Minibinder design against bacterial 6-carboxy-5,6,7,8-tetrahydropterin synthase

The binder covers a histidine-rich patch of bacterial 6-carboxy-5,6,7,8-tetrahydropterin synthase, formed by short stretches of strand and the loops around them. It is a helical minibinder of 67 residues. Nothing here has been tested experimentally: all structures and outcomes are computed.

Target sequence: MFRITKQFHFSASHQLLRLADDHPCKRLHGHNYIVEIELAADALDENGFVRDYHDLAAFQRYVDETLDHRHLNDVFGHDAVTAEWLAKHFFDWCRERLPETSCVRVSETPKTWAEYRP

Starting binder: GRSEEMRADMRELLAGMTPRQQVDFLVDFDEARREGPEAYTPVLREFAARYGTNHLDEMLEFFRRYA

Computed backbone of the complex, before any changes:
């Protein structure tokens, strides 16, 4: 099986309002998010690709136009927009458009990653 | 209490900012909190350079009080 990855970045604010009042993540805070999209295939196409990286341009536009410098609670309409939730959300978004989508990983801080792999 | 004071002080500070500046400020606040007091001035100097603010002292006091 062949795999390729591409990373995307955006900055956003959120609040995890179901947490205890003294939990740091309950208050308004922000992250520099990293999103890693993985595509996989058992065979390469006629050009030797899993998928042309250019085909991820729609995801880049989605991130830039919808998420970057926004408040994620408002964008998604709920108060549990965690890295795990985003990973599944981005997986579903990419899978509808790119059948090779096999995994999404999301980072909120340099040392932490959440992954969704069905 | 202190949580209410922080929210009120944060709201006042953010009111003078655009939505883009607000997100960047919140990101910088959380970075400074993880790094510790030595990061406050460098982080806020970069913010001020990017956006041209005269409110550096107010932002530093917010970091020192709540970070």
């Amino acid at each position: 099986m062949f795999r390729i990855t591409k990373q995307f970045h955006f900055s956003a604010s959120h609040q995890l309002l179901r947490l205890a009042d003294d939990h740091p993540c309950k208050r308004l805070h922000g992250h520099n998010y990293i999103v890693e999209i993985e595509l996989a295939a058992d065979a390469l196409d006629e050009n030797g690709f899993v998928r042309d990286y250019h085909d991820l341009a729609a995801f880049q536009r989605y991130v830039d136009e919808t998420l970057d410098h926004r408040h994620l609670n408002d964008v998604f309409g709920h108060d549990a927009v965690t890295a795990e939730w985003l990973a599944k959300h981005f997986f579903d978004w990419c899978r509808e458009r790119l059948p090779e989508t096999s995994c999404v990983r999301v980072s909120e801080t340099p040392k932490t990653w959440a992954e969704y792999r069905p | 209490g202190r949580s209410e004071e922080m929210r009120a002080d944060m709201r006042e500070l953010l009111a003078g900012m655009t939505p883009r500046q607000q997100v960047d400020f919140l990101v910088d606040f959380d970075e400074a909190r993880r790094e510790g007091p030595e990061a406050y001035t460098p982080v806020l100097r970069e913010f001020a350079a990017r956006y041209g603010t005269n409110h550096l002292d107010e932002m530093l006091e917010f970091f020192r009080r709540y970070a």

At the start, the binder's second helix lies across the target's strands and reaches the loop carrying target His69, while its first helix meets target Arg27 and Leu28. Every edit is to the binder, and each design is built on the best one so far, called the incumbent.

Design 1. Against the starting incumbent, the Pro19Gln variant wins on predicted affinity. Pro19, in the second helix, has no steady contact, whereas the glutamine just grazes target His69, Arg70 and His71. Such light contact explains little, and glutamine may also simply suit the helix better. The edit is kept.

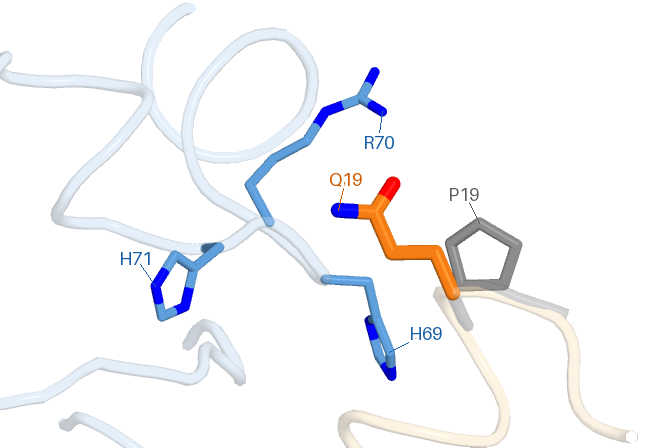
Pro19Gln beside target His69, Arg70 and His71, with the old side chain gray, the new one orange and target residues blue. Throughout, dashed lines are the polar contacts of just the one model drawn; some don't hold up in repeat predictions, and the text doesn't count them.

Design 2. Leu26Gln/Asp30Gly sends predicted binding far below the incumbent's. In the second helix, Leu26 rests against target Leu28 and His29. Glutamine keeps those contacts and adds hydrogen bonds to target Ser13 and, backbone to backbone, target Gly30. The binder's new glycine loses the aspartate's faint contact with target Gly30 and His31. Burying a polar amide may cost more than the bonds repay, or glycine may loosen the helix.

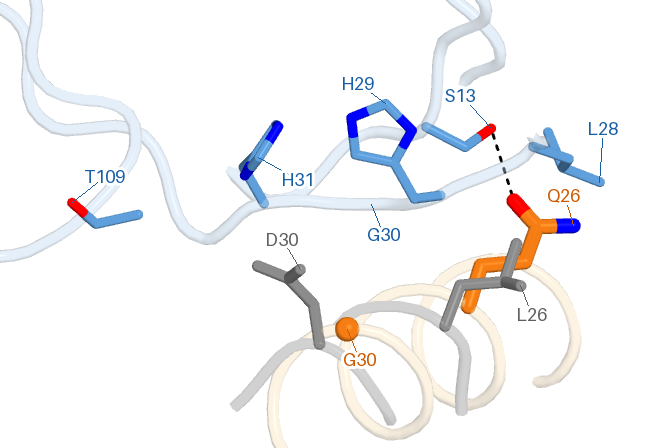
Leu26Gln/Asp30Gly with target Ser13, Leu28, His29, Gly30, His31 and Thr109.

Design 3. Met6Ile/Val23Ala is computed to be far worse than the incumbent. Before the edits, Met6 in the first helix lies against target Arg27, and Val23 in the second sits against target Ser11, Ala12 and His69. The variant has no reliable pose. Alanine could leave a gap, and branched isoleucine may lack methionine's reach.

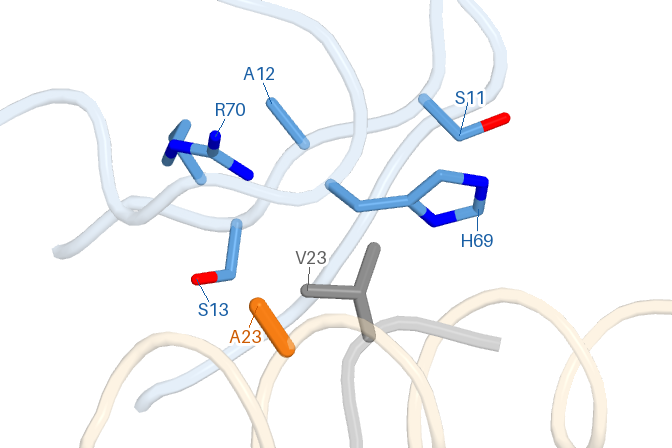
Val23Ala with target Ser11, Ala12, Ser13, His69 and Arg70.

Design 4. Following Met10Gln/Phe29His, the modelled complex is more stable. In the first helix, Met10 only leans on target Leu28, while glutamine hydrogen-bonds to that residue's backbone. Binder position 29 has no steady contact before or after, and binder Glu31 gains a hydrogen bond to target Asn32. The new bonds plausibly help, though neither edit is tested alone. Both carry forward.

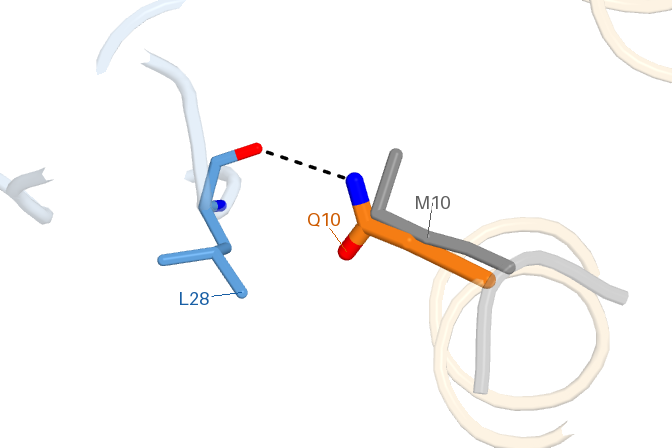
Met10Gln next to target Leu28.

Design 5. Met6Gln/Leu26Phe/Glu31Gly/Arg34Ile is estimated to diminish binding greatly. The edits replace the binder residues that meet target Arg27, Leu28 and His29, Asn32, and Thr109, respectively, and no dependable pose emerges. A ring may crowd the leucine's site and glycine may weaken the helix, but the causes cannot be separated.

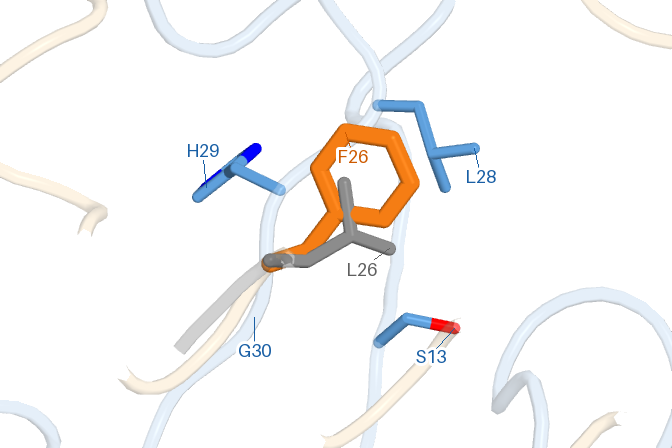
Leu26Phe with target Ser13, Leu28, His29 and Gly30.

Design 6. For Gln10Tyr/Val23Gln/Leu26Tyr/Val27Met, the computed outcome is strongly negative for binding. The edits remove the glutamine that bonds to target Leu28 and enlarge three aliphatic residues of the second helix, including Val27, which lies on target Gly30 and His31. The binder cannot be placed with confidence. Its close-fitting face probably has little room for so much added bulk.

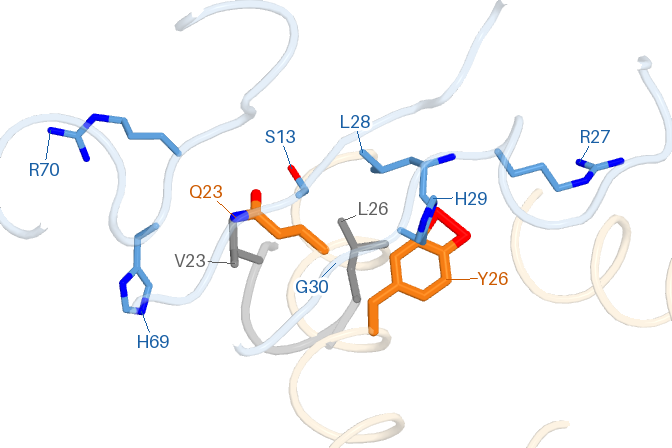
Leu26Tyr and Val23Gln with target Ser13, Arg27, Leu28, His29, Gly30, His69 and Arg70.

Design 7. Against the incumbent, Met6Gln/Arg20Asn/Leu26Asn/Asp30Gln loses heavily on predicted affinity. In the incumbent, Arg20 of the second helix lies along target His69 and hydrogen-bonds to it, while Asp30 hardly reaches the target. The variant's pose is uncertain. Asparagine may be too short to replace the arginine, and amides at binder positions 6 and 26 give up nonpolar packing.

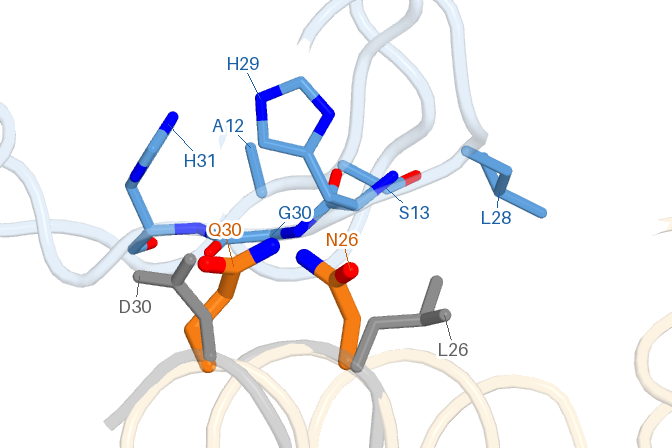
Leu26Asn and Asp30Gln, laid onto the earlier design's pose, with target Ala12, Ser13, Leu28, His29, Gly30 and His31.

Design 8. With Met6Phe/Glu31Phe, expected binding is down sharply. Phe6 still meets target Arg27, as the methionine does, but Phe31 loses the hydrogen bond to target Asn32 and finds no steady partner. One lost bond hardly explains so large a drop, and a poor fit of either ring may contribute.

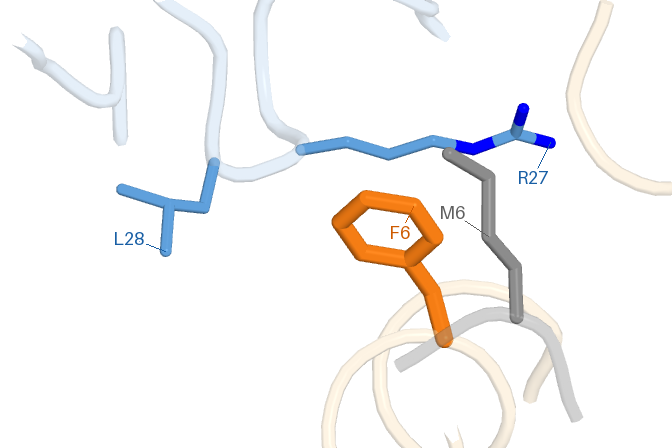
Met6Phe with target Arg27 and Leu28.

Design 9. Arg7Glu/Glu12Ala/Asp30Asn/Glu46Asp is predicted to bind better than the incumbent. Where Asp30 only brushes target Gly30 and His31, asparagine packs against target His29 and hydrogen-bonds to the backbone of target Gly30. A neutral amide can both donate and accept hydrogen bonds, which may suit exposed backbone. The other edits, in the first and third helices, make no steady contact but could act indirectly. All four are kept.

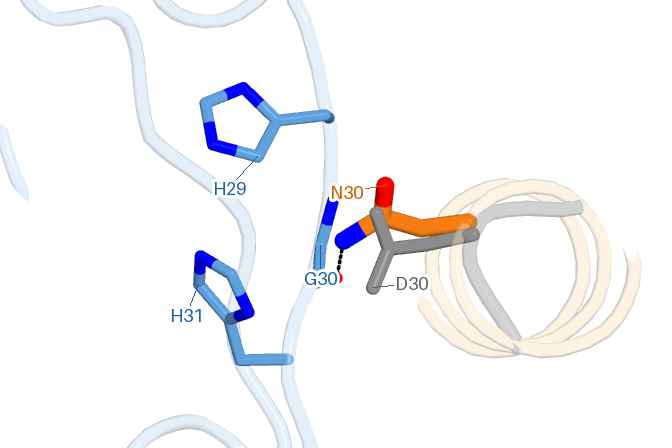
Asp30Asn with target His29, Gly30 and His31.

Design 10. Following Val23Pro, the modelled complex is far less stable. Proline keeps the valine's contact with target His69 but loses target Ser11 and Ala12, and binder Arg20 no longer hydrogen-bonds to target His69. This single edit shows that the position matters, probably because proline both fills the site poorly and distorts the helix.

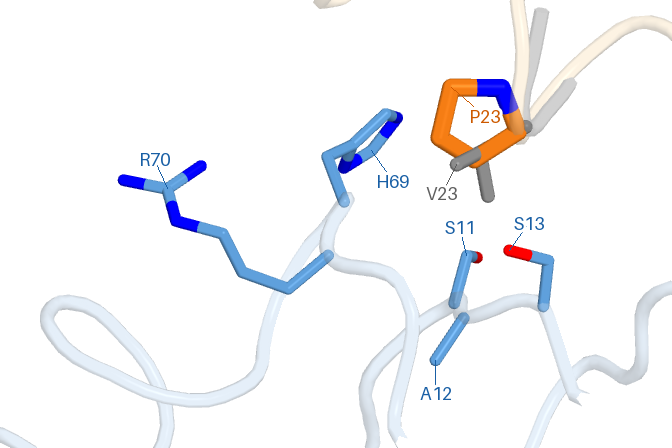
Val23Pro with target Ser11, Ala12, Ser13, His69 and Arg70.

Design 11. Leu14Trp/Asp24Gln/Leu26Glu/Glu31Ser is estimated to weaken binding severely. Trp14, in the first helix, presses on target Leu28, which the leucine only skims. Gln24 keeps the aspartate's hydrogen bond to target His69, and Glu26 still meets target Leu28 and His29. Ser31 scarcely reaches target Asn32, and binder Val23 trades target Ser11 for Arg70. Most contacts survive, so the cost may lie in burying a charge at binder position 26 or in a shifted helix.

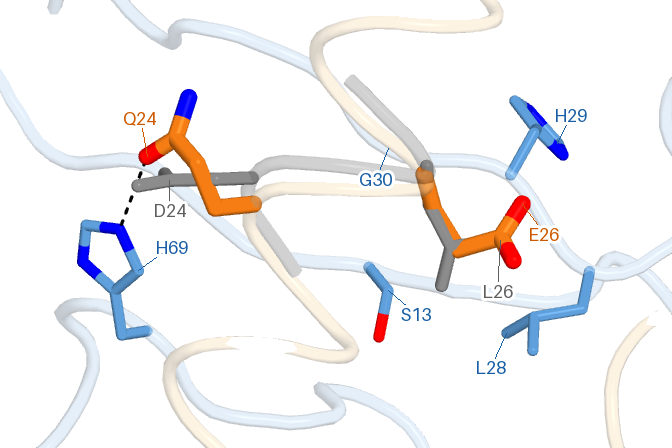
Leu26Glu and Asp24Gln with target Ser13, Leu28, His29, Gly30 and His69.

Design 12. For Glu5Arg/Ala8Arg/Glu31Gln/Arg45Ala, the computed outcome is about flat for binding. Binder positions 5, 8 and 45 stay off the interface, and Gln31 drops the bond to target Asn32. Binder Ser3 gains a hydrogen bond to target Arg27, while Met6 loses its packing there and Arg20 loses its bond to target His69. These changes may be small or may offset one another. The incumbent stays.

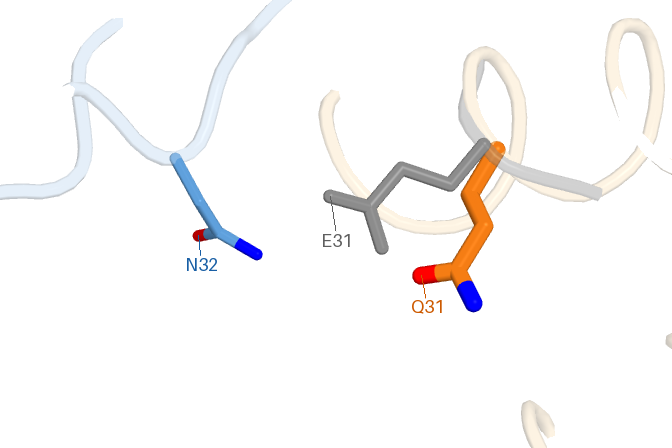
Glu31Gln near target Asn32.

Design 13. Against the incumbent, Glu31Gln/Ala32Ile roughly ties on predicted affinity. The bond to target Asn32 goes again, binder position 32 has no steady contact either way, and binder Gln10 loses touch with target Leu28. Neither lost hydrogen bond therefore looks essential. The edits are not kept.

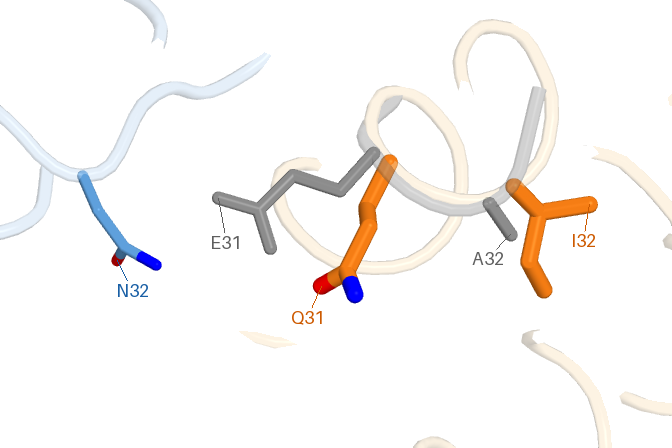
Glu31Gln/Ala32Ile near target Asn32.

Design 14. With Ser3Asp/Arg20Ala/Asp24Ser/Arg34Met, expected binding is down. In the first helix, Asp3 turns a marginal contact into a salt bridge with target Arg27. Ala20 still touches target His69 but loses the arginine's hydrogen bond to it and its salt bridge to target Asp68. Ser24 keeps the bond to target His69, and Met34 stays on target Thr109. Binder Val23 gains target Arg70, while Asn30 slips off target His29. Losing the arginine at position 20 is a plausible cause, though it is not isolated.

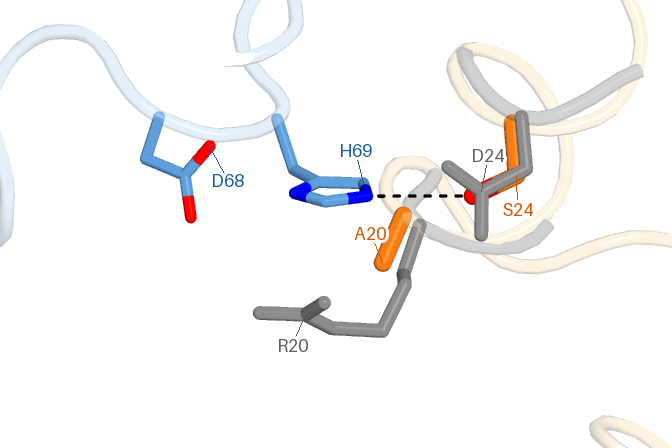
Arg20Ala and Asp24Ser with target Asp68 and His69.

Design 15. Val27Ala/Glu31Gln is predicted to bind worse than the incumbent. Ala27 still lies on target Gly30 and His31, and this time Gln31 holds the bond to target Asn32. Binder Glu7 and Asp28 gain contacts with target Arg27 and Asn32, respectively, but Met6 and Gln10 lose their packing and Arg20 its bond to target His69. Since Glu31Gln also appears in two ties, suspicion falls on alanine underfilling the valine's site.

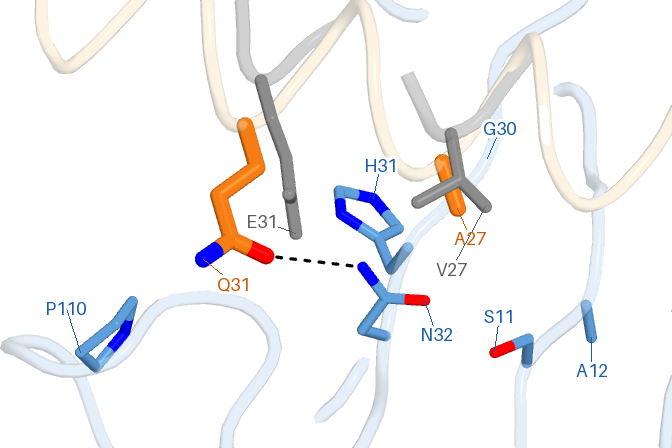
Val27Ala/Glu31Gln with target Ser11, Ala12, Gly30, His31, Asn32 and Pro110.

Design 16. Following Leu14Phe/Gln19Tyr/Leu26Gln/Val27His, the modelled complex is much less stable. Binder positions 14 and 19 only graze the target beforehand, whereas Leu26 and Val27 together cover target Leu28 through His31. No trustworthy pose results. Polar replacements for this nonpolar pair are a likely cause, though the two peripheral rings may also interfere.

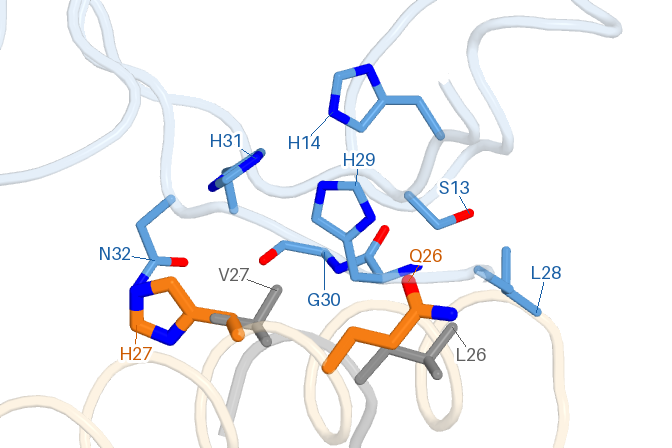
Val27His and Leu26Gln, laid onto the earlier design's pose, with target Ser13, His14, Leu28, His29, Gly30, His31 and Asn32.

The best overall is design 9, which carries Arg7Glu/Met10Gln/Glu12Ala/Pro19Gln/Phe29His/Asp30Asn/Glu46Asp. It is predicted to bind far better than the start, and its interface is modelled with confidence.

Final binder: GRSEEMEADQRALLAGMTQRQQVDFLVDHNEARREGPEAYTPVLRDFAARYGTNHLDEMLEFFRRYA

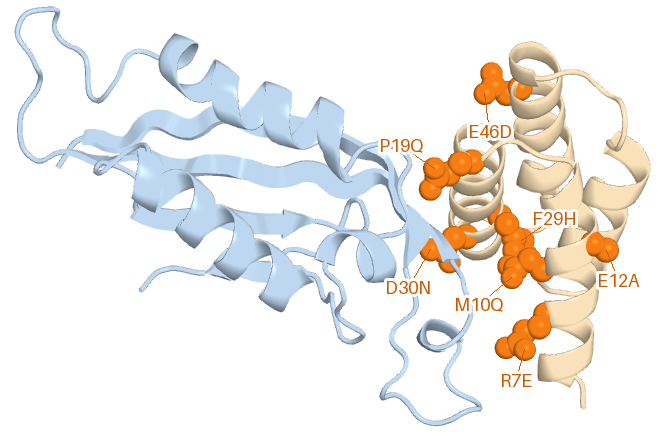
The whole final complex, with the target pale blue, the binder pale orange and side chains that differ from the start as orange spheres.

The predictions favor a modestly sized aliphatic core on the binder's second helix: Val23 on target Ser11, Ala12 and His69, Leu26 on target Leu28 and His29, and Val27 on target Gly30 and His31. Every design that alters one of these loses ground, although only Val23Pro is tested alone.

Around that core, they favor polar side chains. Binder Gln10 and Asn30 bond to the backbone of target Leu28 and Gly30, Arg20 pairs with target Asp68 and His69, and Asp24 also bonds to target His69. Glutamine is preferred to proline at binder position 19. Binder Met6, on target Arg27, is safest left alone, while the bond from Glu31 to target Asn32 appears dispensable. What to avoid, on these predictions, is proline or glycine within the contact face of the helix, and polar, charged, aromatic or undersized residues in the core.